# Ranked variants of a minibinder against chorismate mutase

The target was chorismate mutase from Actinomycetes, with the sequence: MTSPDPTPPELARLRASIDNIDAALIHLLAERFKCTQRVGELKAREGLPPADPAREESQIARLRALADDAGLDPTFAEKFLTFVIAEVIHHHEAIAQR

The starting minibinder had the sequence: DKESYEKFVDKMIEEAKEFGEEYGIDPDILKLLLKKYREYILKAESYENKWKIFSLVLLALMSLAAGGDVEKVFELIEKMEKIVENQ

Predicted starting complex, target first:
């Protein structure tokens, strides 16, 4: 099939599956955010620092092992988590300043 | 000892550029995505909205790194814009 033909049926099915997986990923990130927001509020009340490098190192190691078990490149998974952790720490810093 | 949010965002953008180069993301698409990310996340007024925008950009980056459809990336950019418009 070529352009401007209708999308091949198999491609349409794969795109629909990807869309469903993306929706699930966004929902999981939203639930993770709700949990980390509660953690940030707890840290502020208890006077705990926003960043915890030992915990971050442990989270990365655990995620790399999970990625390896699932057949996902562990380095790719680590980069993903690193972006997430950086954003969470910044959010915790903002909560601590309220 | 804390960076301004704008400096933090710019640091994240530089790391995302390095990521995109490593995974062979089309430089023009990456540049557009990161420009829109910067625009929208700095306009977001709540951390809930900043997190929504961050999540969409993260999904777009991961999709592009995996060789994903560029049209999906434009959909994600449109969602970021709507978040800012609706706040």
């Amino acid at each position: 099939m070529t352009s401007p033909d209708p999308t091949p049926p198999e491609l349409a099915r794969l795109r629909a599956s990807i869309d469903n997986i993306d929706a699930a990923l966004i929902h999981l990130l939203a639930e993770r955010f709700k949990c980390t927001q509660r953690v940030g509020e707890l840290k502020a009340r208890e006077g705990l620092p926003p960043a915890d490098p030992a915990r971050e190192e442990s989270q990365i190691a655990r995620l790399r092992a999970l990625a390896d078990d699932a057949g996902l490149d562990p380095t790719f998974a680590e980069k993903f988590l690193t972006f997430v952790i950086a954003e969470v720490i910044h959010h915790h810093e903002a909560i601590a300043q309220r | 000892d804390k960076e301004s949010y704008e400096k933090f965002v710019d640091k994240m953008i530089e790391e995302a550029k390095e990521f995109g180069e490593e995974y062979g993301i089309d430089p023009d698409i990456l540049k557009l995505l990161l420009k829109k990310y910067r625009e929208y996340i700095l306009k977001a007024e709540s951390y809930e909205n900043k997190w929504k925008i961050f999540s969409l950009v993260l999904l777009a980056l991961m999709s592009l790194a995996a060789g994903g459809d560029v049209e999906k990336v434009f959909e994600l950019i449109e969602k970021m814009e709507k978040i800012v418009e609706n706040q």

All structures and outcomes described here were computed predictions, and none was measured in an experiment.

## p.Ala16Met

The first variant, p.Ala16Met, lengthened a residue in binder helix 1 that lay against target Phe83. Predicted binding was stronger, and the variant became the incumbent, the best design so far and the base for further mutations. Methionine kept the same partner, probably covering more of its ring than a methyl group could.

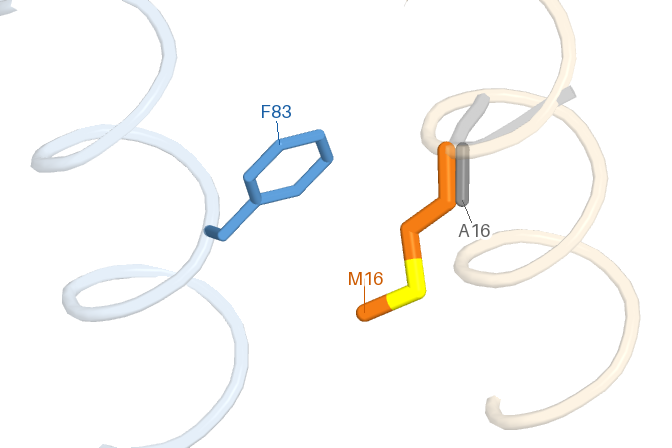
Binder mutation p.Ala16Met beside target Phe83, with the old side chain in gray, the new one in orange and the target in blue. These views use one predicted model apiece and draw its polar contacts as dashes; the text follows the consensus of the predictions, so the two can differ.

## p.Glu48Val + p.Phe54Tyr

In binder helix 3, p.Glu48Val + p.Phe54Tyr replaced a glutamate that grazed target Phe33 and a ring resting on target Phe83, Val84 and Glu87. The pair was inferior by the score. Val48 remained peripheral, while Tyr54 hydrogen-bonded to the Phe83 backbone but left Val84. Accommodating the hydroxyl may have disturbed nearby packing, although neither mutation was tested alone.

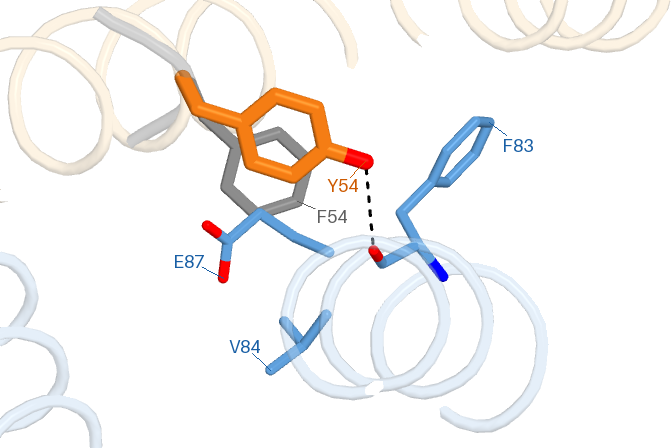
The p.Phe54Tyr site with target Phe83, Val84 and Glu87.

## p.Leu58Arg

Binder Leu58, changed by p.Leu58Arg, sat against target Phe80 and Phe83. Predicted binding was far weaker, and the complex could not be modelled reliably. The likely cause was the cost of burying a charge in an aromatic patch.

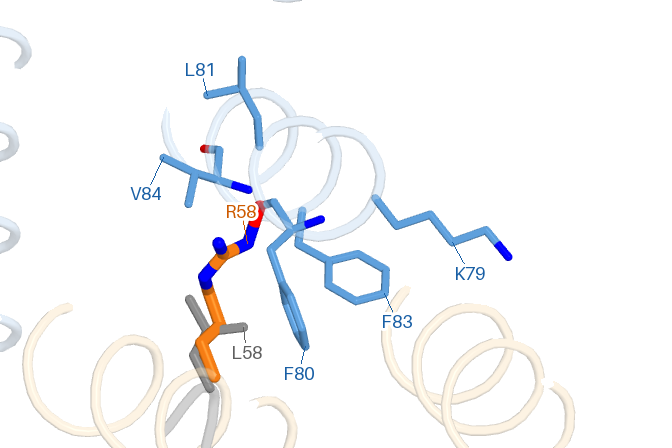
The p.Leu58Arg site among target Phe80, Phe83 and Val84.

## p.Lys72Phe

In binder helix 4, p.Lys72Phe replaced a lysine that formed salt bridges with target Asp19 and Asp22. The mutation was expected to reduce affinity. Phenylalanine only brushed Asp22, suggesting that this acidic patch was better served by a positive charge.

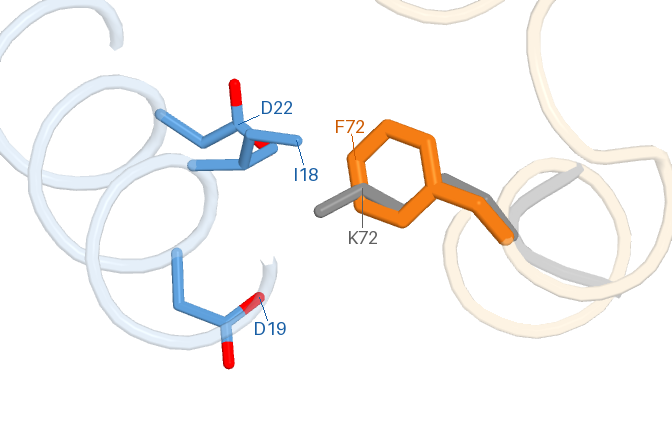
The p.Lys72Phe site facing target Ile18, Asp19 and Asp22.

## p.Tyr47Phe + p.Trp51Phe + p.Met62Glu

The variant p.Tyr47Phe + p.Trp51Phe + p.Met62Glu spanned binder helix 3. Tyr47 had touched target His91 and Ala94, and Met62 target Phe76 and Phe80. Trp51 had contacted target Leu29, Phe33, Glu87 and Val88, with a hydrogen bond to the Leu29 backbone.

Predicted binding was weaker. Phe47 kept its partners, but Phe51 lost the hydrogen bond and its reach to Glu87 and Val88. Glu62 left Phe80 and lay near target Asp22, so charge repulsion and lost packing may both have contributed.

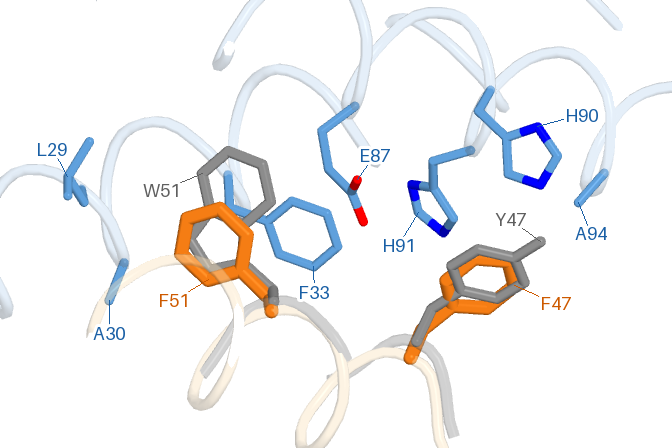
The p.Tyr47Phe + p.Trp51Phe sites with target Leu29, Phe33, Glu87, His91 and Ala94.

## p.Tyr23Gln

With p.Tyr23Gln, an amide replaced a binder ring that leaned on target Phe76. Predicted binding was essentially unchanged, and the incumbent kept tyrosine. Glutamine made only glancing contact with Phe76, implying that the ring was dispensable in this background.

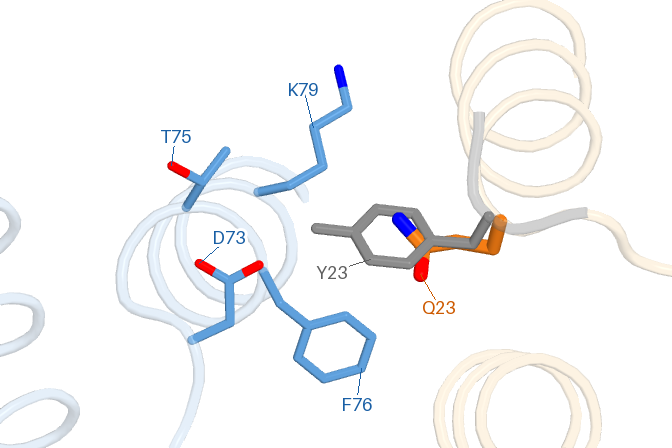
The p.Tyr23Gln site near target Phe76 and Lys79.

## p.Ile41Tyr + p.Glu48Lys

The pair p.Ile41Tyr + p.Glu48Lys altered Ile41 in binder helix 2, which had no lasting target contact, and Glu48 at the edge of target Phe33. It was expected to enhance affinity, and both mutations entered the incumbent. Tyr41 lay against target Glu87 and hydrogen-bonded to it, while Lys48 settled onto Phe33. Elsewhere, binder Ser4, Met12 and Leu61 gained contacts with target His90, Glu87 and Phe83, respectively. Either mutation could have supplied the benefit by extending the interface.

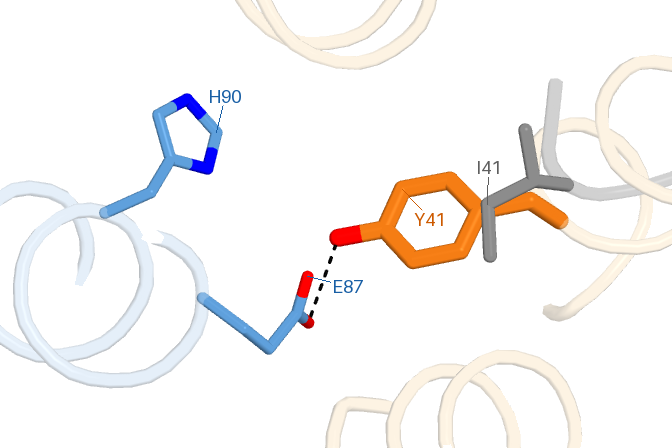
The p.Ile41Tyr site with target Glu87 and His90.

## p.Met12Leu

Before p.Met12Leu, the binder methionine stretched across target Phe83, Ala86 and Glu87. The variant was inferior to the new incumbent by the score. Leucine retained only Phe83, presumably because its shorter, branched chain lacked the reach.

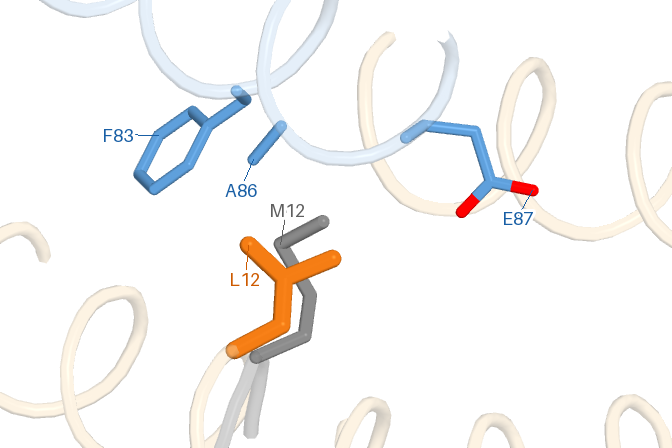
The p.Met12Leu site beside target Phe83, Ala86 and Glu87.

## p.Glu75Lys

The mutation p.Glu75Lys reversed a negative binder charge close to target Asp19. Expected affinity stayed about level, and the mutation was not retained. Lysine found no stable partner, and any repulsion it relieved was apparently minor.

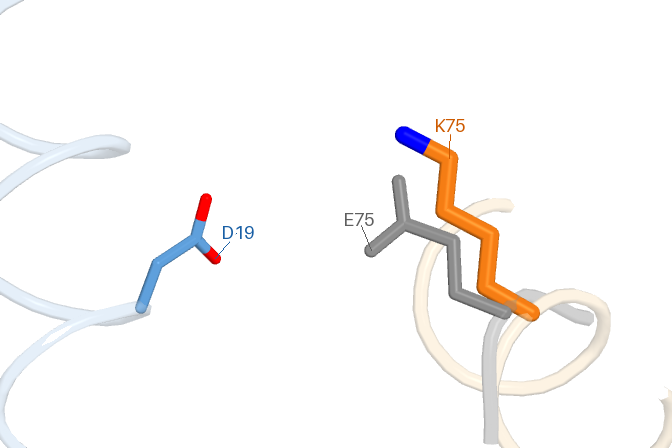
The p.Glu75Lys site and target Asp19.

## p.Ser55Trp

In p.Ser55Trp, a bulky indole replaced a small binder residue adjoining target Leu29. Predicted binding was weaker. Tryptophan additionally reached target Phe80 and Val84, and binder Tyr47 gained hydrogen bonds. However, binder Tyr41 lost its hydrogen bond to target Glu87, and binder Phe8 and Met12 lost some packing. The added bulk probably displaced interactions worth more than those it created.

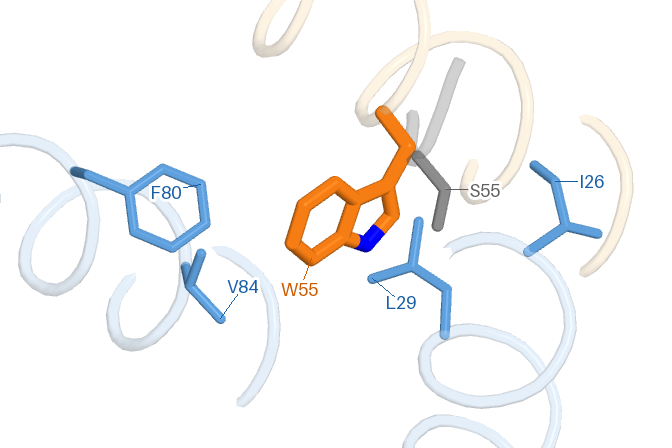
The p.Ser55Trp site among target Ile26, Leu29, Phe80 and Val84.

## p.Met16Ala + p.Trp51Phe + p.Leu58Ile

The combination p.Met16Ala + p.Trp51Phe + p.Leu58Ile changed binder Met16 and Leu58, both on target Phe83, and the tryptophan bonded to target Leu29. It was expected to reduce affinity sharply. Ala16 and Ile58 kept their partners, but Phe51 could not donate the hydrogen bond, and binder Lys48 left target Phe33. Undoing the earlier gain at position 16 probably explained part of the decline.

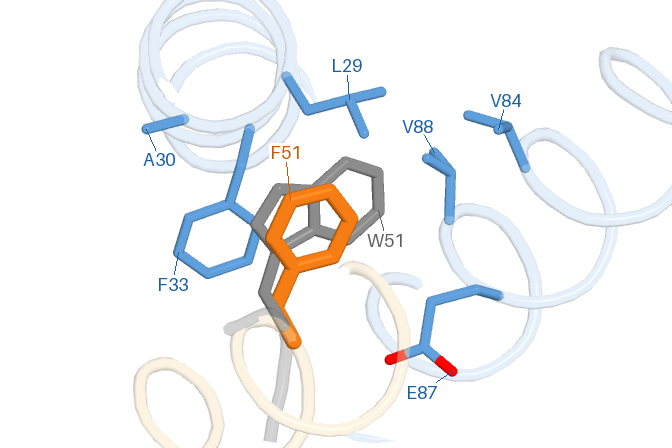
The p.Trp51Phe site with target Leu29, Phe33, Glu87 and Val88.

## p.Glu15Asp + p.Phe19Trp + p.Ser55Gln

Next came p.Glu15Asp + p.Phe19Trp + p.Ser55Gln. Binder Glu15 had skimmed target Phe83, Phe19 had covered target Phe76, Lys79 and Phe83, and Ser55 had met target Leu29. The variant was far inferior by the score. Asp15 stayed marginal, Trp19 kept the same partners, and Gln55 hydrogen-bonded to the backbone of target Ile26. Binder Glu22 lost its salt bridge to Lys79 and binder Tyr23 its packing there, perhaps because the larger side chains shifted the fit.

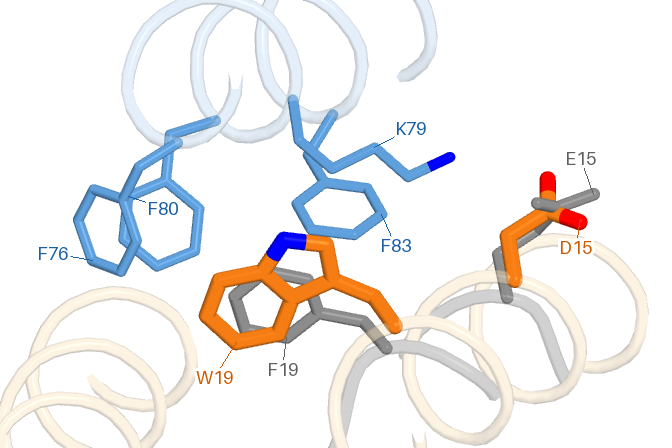
The p.Glu15Asp + p.Phe19Trp sites near target Phe76, Lys79, Phe80 and Phe83.

## p.Lys48Glu + p.Ser55Leu

The mutations p.Lys48Glu + p.Ser55Leu affected binder residues touching target Phe33 and Leu29, respectively. Predicted binding was weaker. Glu48 disengaged from the target, and although Leu55 still met Leu29, binder Trp51 lost both its packing and its hydrogen bond there. Crowding by leucine was plausible but could not be separated from the charge reversal.

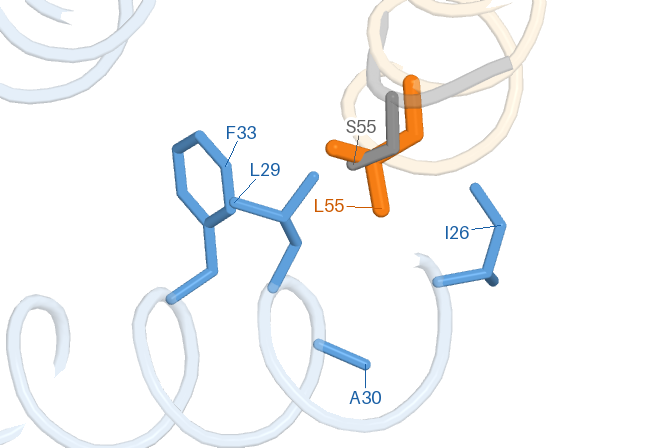
The p.Ser55Leu site with target Ile26, Leu29, Ala30 and Phe33.

## p.Tyr23Val

When p.Tyr23Val was tried, the binder tyrosine contacted both Phe76 and Lys79 of the target. The mutation was expected to reduce affinity. Valine made no persistent contact, and the salt bridge from binder Glu22 to Lys79 disappeared. Since glutamine had been tolerated earlier, length or valine's poor helix propensity may have mattered more than aromaticity.

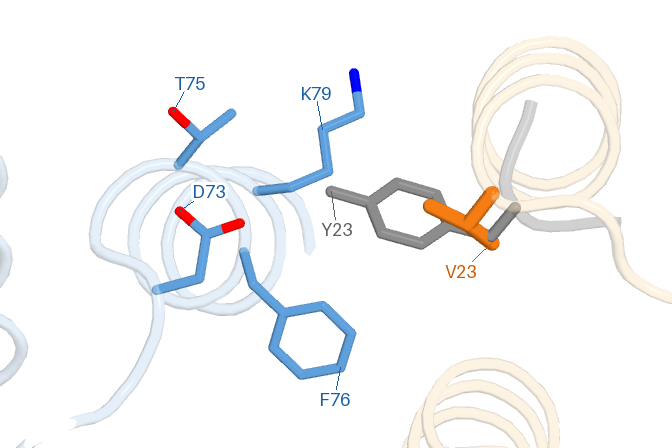
The p.Tyr23Val site near target Phe76 and Lys79.

## p.Ser4Gln + p.Phe8Trp + p.Met62Phe

The variant p.Ser4Gln + p.Phe8Trp + p.Met62Phe enlarged three binder residues. Ser4 had hydrogen-bonded to target His90, Phe8 had rested on target Ala86, Glu87 and His90, and Met62 on target Phe76 and Phe80.

It was superior by the score and became the incumbent. Gln4 bonded to target Gln97 instead, and Trp8 hydrogen-bonded to Glu87 while retaining Ala86 and His90. Phe62 added target Lys79 and Phe83 to its neighbours. Both polar pairing and broader aromatic packing could have helped, but their shares were unresolved.

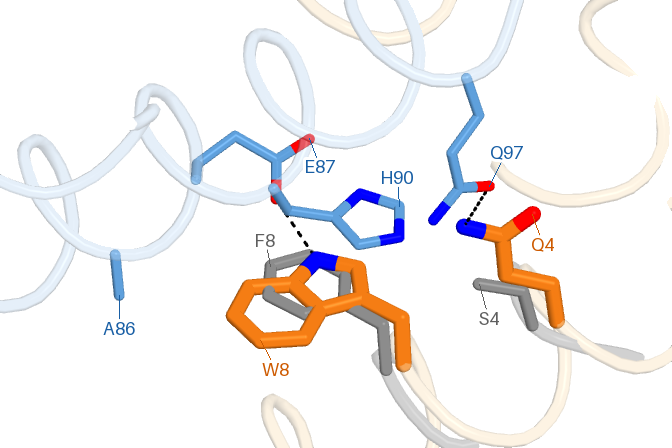
The p.Ser4Gln + p.Phe8Trp sites with target Ala86, Glu87, His90 and Gln97.

## p.Leu61Phe

The mutation p.Leu61Phe placed a ring where a binder leucine met target Phe83. Predicted binding was weaker than the incumbent's. Phe61 gained no partner, while binder Gln4 lost its bond to target Gln97, and binder Glu22 and Tyr23 their interactions with target Lys79. The region may already have been full.

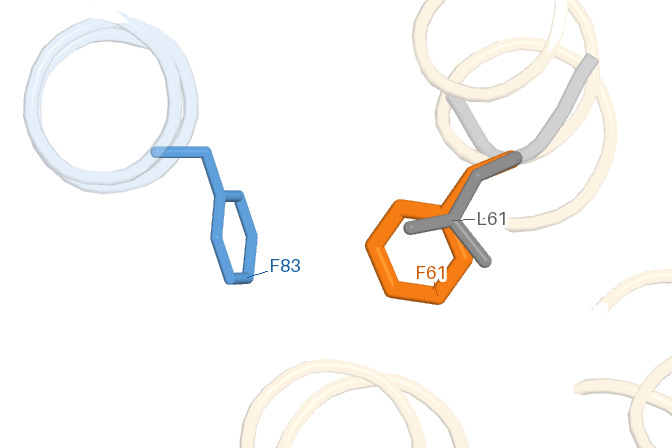
The p.Leu61Phe site beside target Phe83.

## p.Met16Arg + p.Phe54Ile + p.Phe62Asn

All the binder residues replaced in p.Met16Arg + p.Phe54Ile + p.Phe62Asn had bordered target Phe83. Expected affinity was greatly reduced. No trustworthy binding arrangement emerged, so new contacts could not be assigned. Adding charge and polarity while removing aromatic rings probably dismantled the hydrophobic centre of the interface.

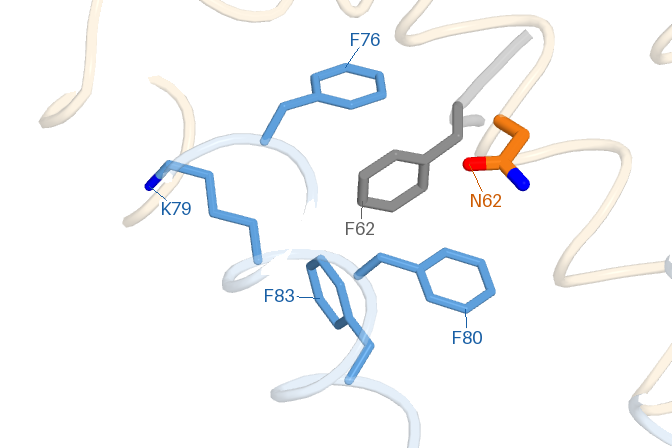
The p.Phe62Asn site, with the variant superimposed on the incumbent's pose, near target Phe76, Lys79, Phe80 and Phe83.

## p.Phe54Leu + p.Leu59Val + p.Lys72Arg

Before p.Phe54Leu + p.Leu59Val + p.Lys72Arg, binder Phe54 touched target Phe83, Val84 and Glu87, Leu59 touched target Asp22 and Ile26, and Lys72 paired with target Asp19 and Asp22. Predicted binding was much weaker. Arg72 preserved the salt bridges, whereas Leu54 kept only Glu87 and Val59 only Asp22. Lost hydrophobic packing therefore seemed the likelier explanation, though no mutation was isolated.

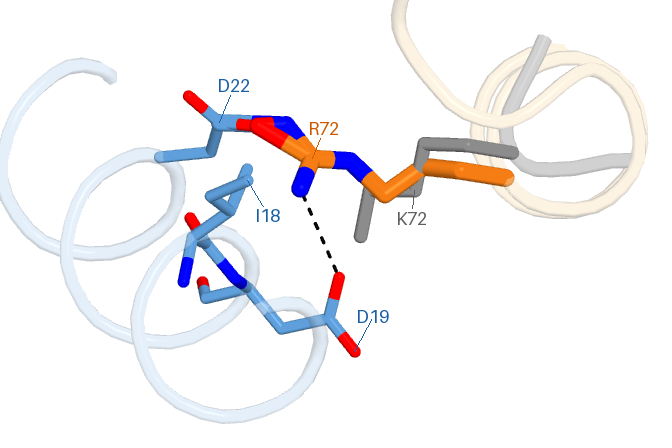
The p.Lys72Arg site facing target Ile18, Asp19 and Asp22.

## p.Leu59Tyr + p.Phe62Ile

The pair p.Leu59Tyr + p.Phe62Ile replaced the binder leucine on target Asp22 and Ile26 and the ring spanning target Phe76, Lys79, Phe80 and Phe83. It was far inferior by the score. Tyr59 hydrogen-bonded to Asp22 and reached target Leu25 but left Ile26, while Ile62 lost Lys79 and Phe83. The new bond apparently could not offset the poorer packing.

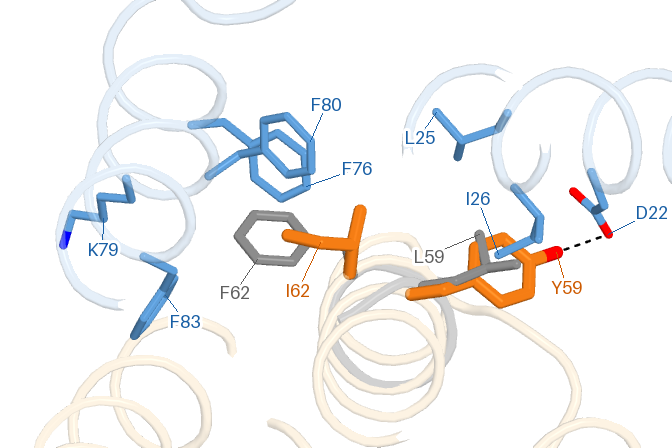
The p.Leu59Tyr + p.Phe62Ile sites with target Asp22, Leu25, Ile26, Phe76, Lys79, Phe80 and Phe83.

## The final incumbent and what the predictions favored

The best design carried p.Ser4Gln + p.Phe8Trp + p.Ala16Met + p.Ile41Tyr + p.Glu48Lys + p.Met62Phe. Its interface was modelled with confidence, and its predicted binding was far stronger than that of the starting design.

Its sequence was: DKEQYEKWVDKMIEEMKEFGEEYGIDPDILKLLLKKYREYYLKAESYKNKWKIFSLVLLALFSLAAGGDVEKVFELIEKMEKIVENQ

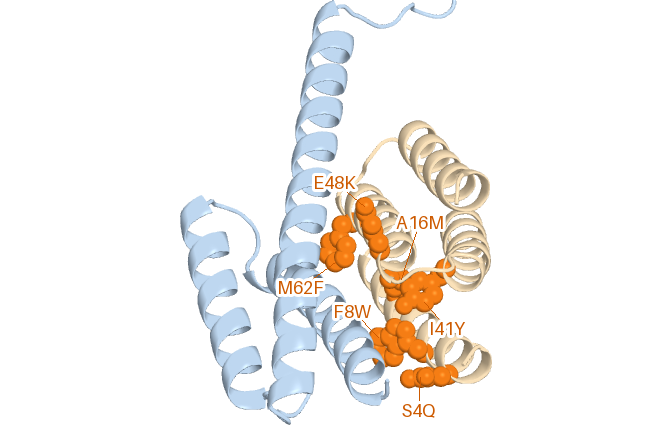
The final complex, with the target in pale blue, the binder in pale orange and side chains that differ from the start as orange spheres.

The predictions favored close hydrophobic coverage of target Phe76, Phe80 and Phe83. The binder supplied it through flexible methionines at positions 12 and 16, phenylalanines at 19, 54 and 62, and leucines at 58 and 61, with Leu59 extending the surface to target Ile26.

Around this centre, they favored rings that both packed and donated hydrogen bonds: binder Trp51 to the backbone of target Leu29, and binder Trp8 and Tyr41 to target Glu87. A positive residue at binder position 72 suited target Asp19 and Asp22, while binder Lys48 lay on target Phe33 and binder Gln4 reached target Gln97. The preferences at binder positions 4, 8, 19, 41, 48, 51, 54, 59 and 62 rested only on combined mutations and were less certain.

The predictions disfavored charged or polar binder residues in the aromatic centre, extra bulk at positions 55 and 61, and shorter, branched replacements at 12, 23, 54, 59 and 62. They also tended to disfavor new contacts that came at the expense of established packing.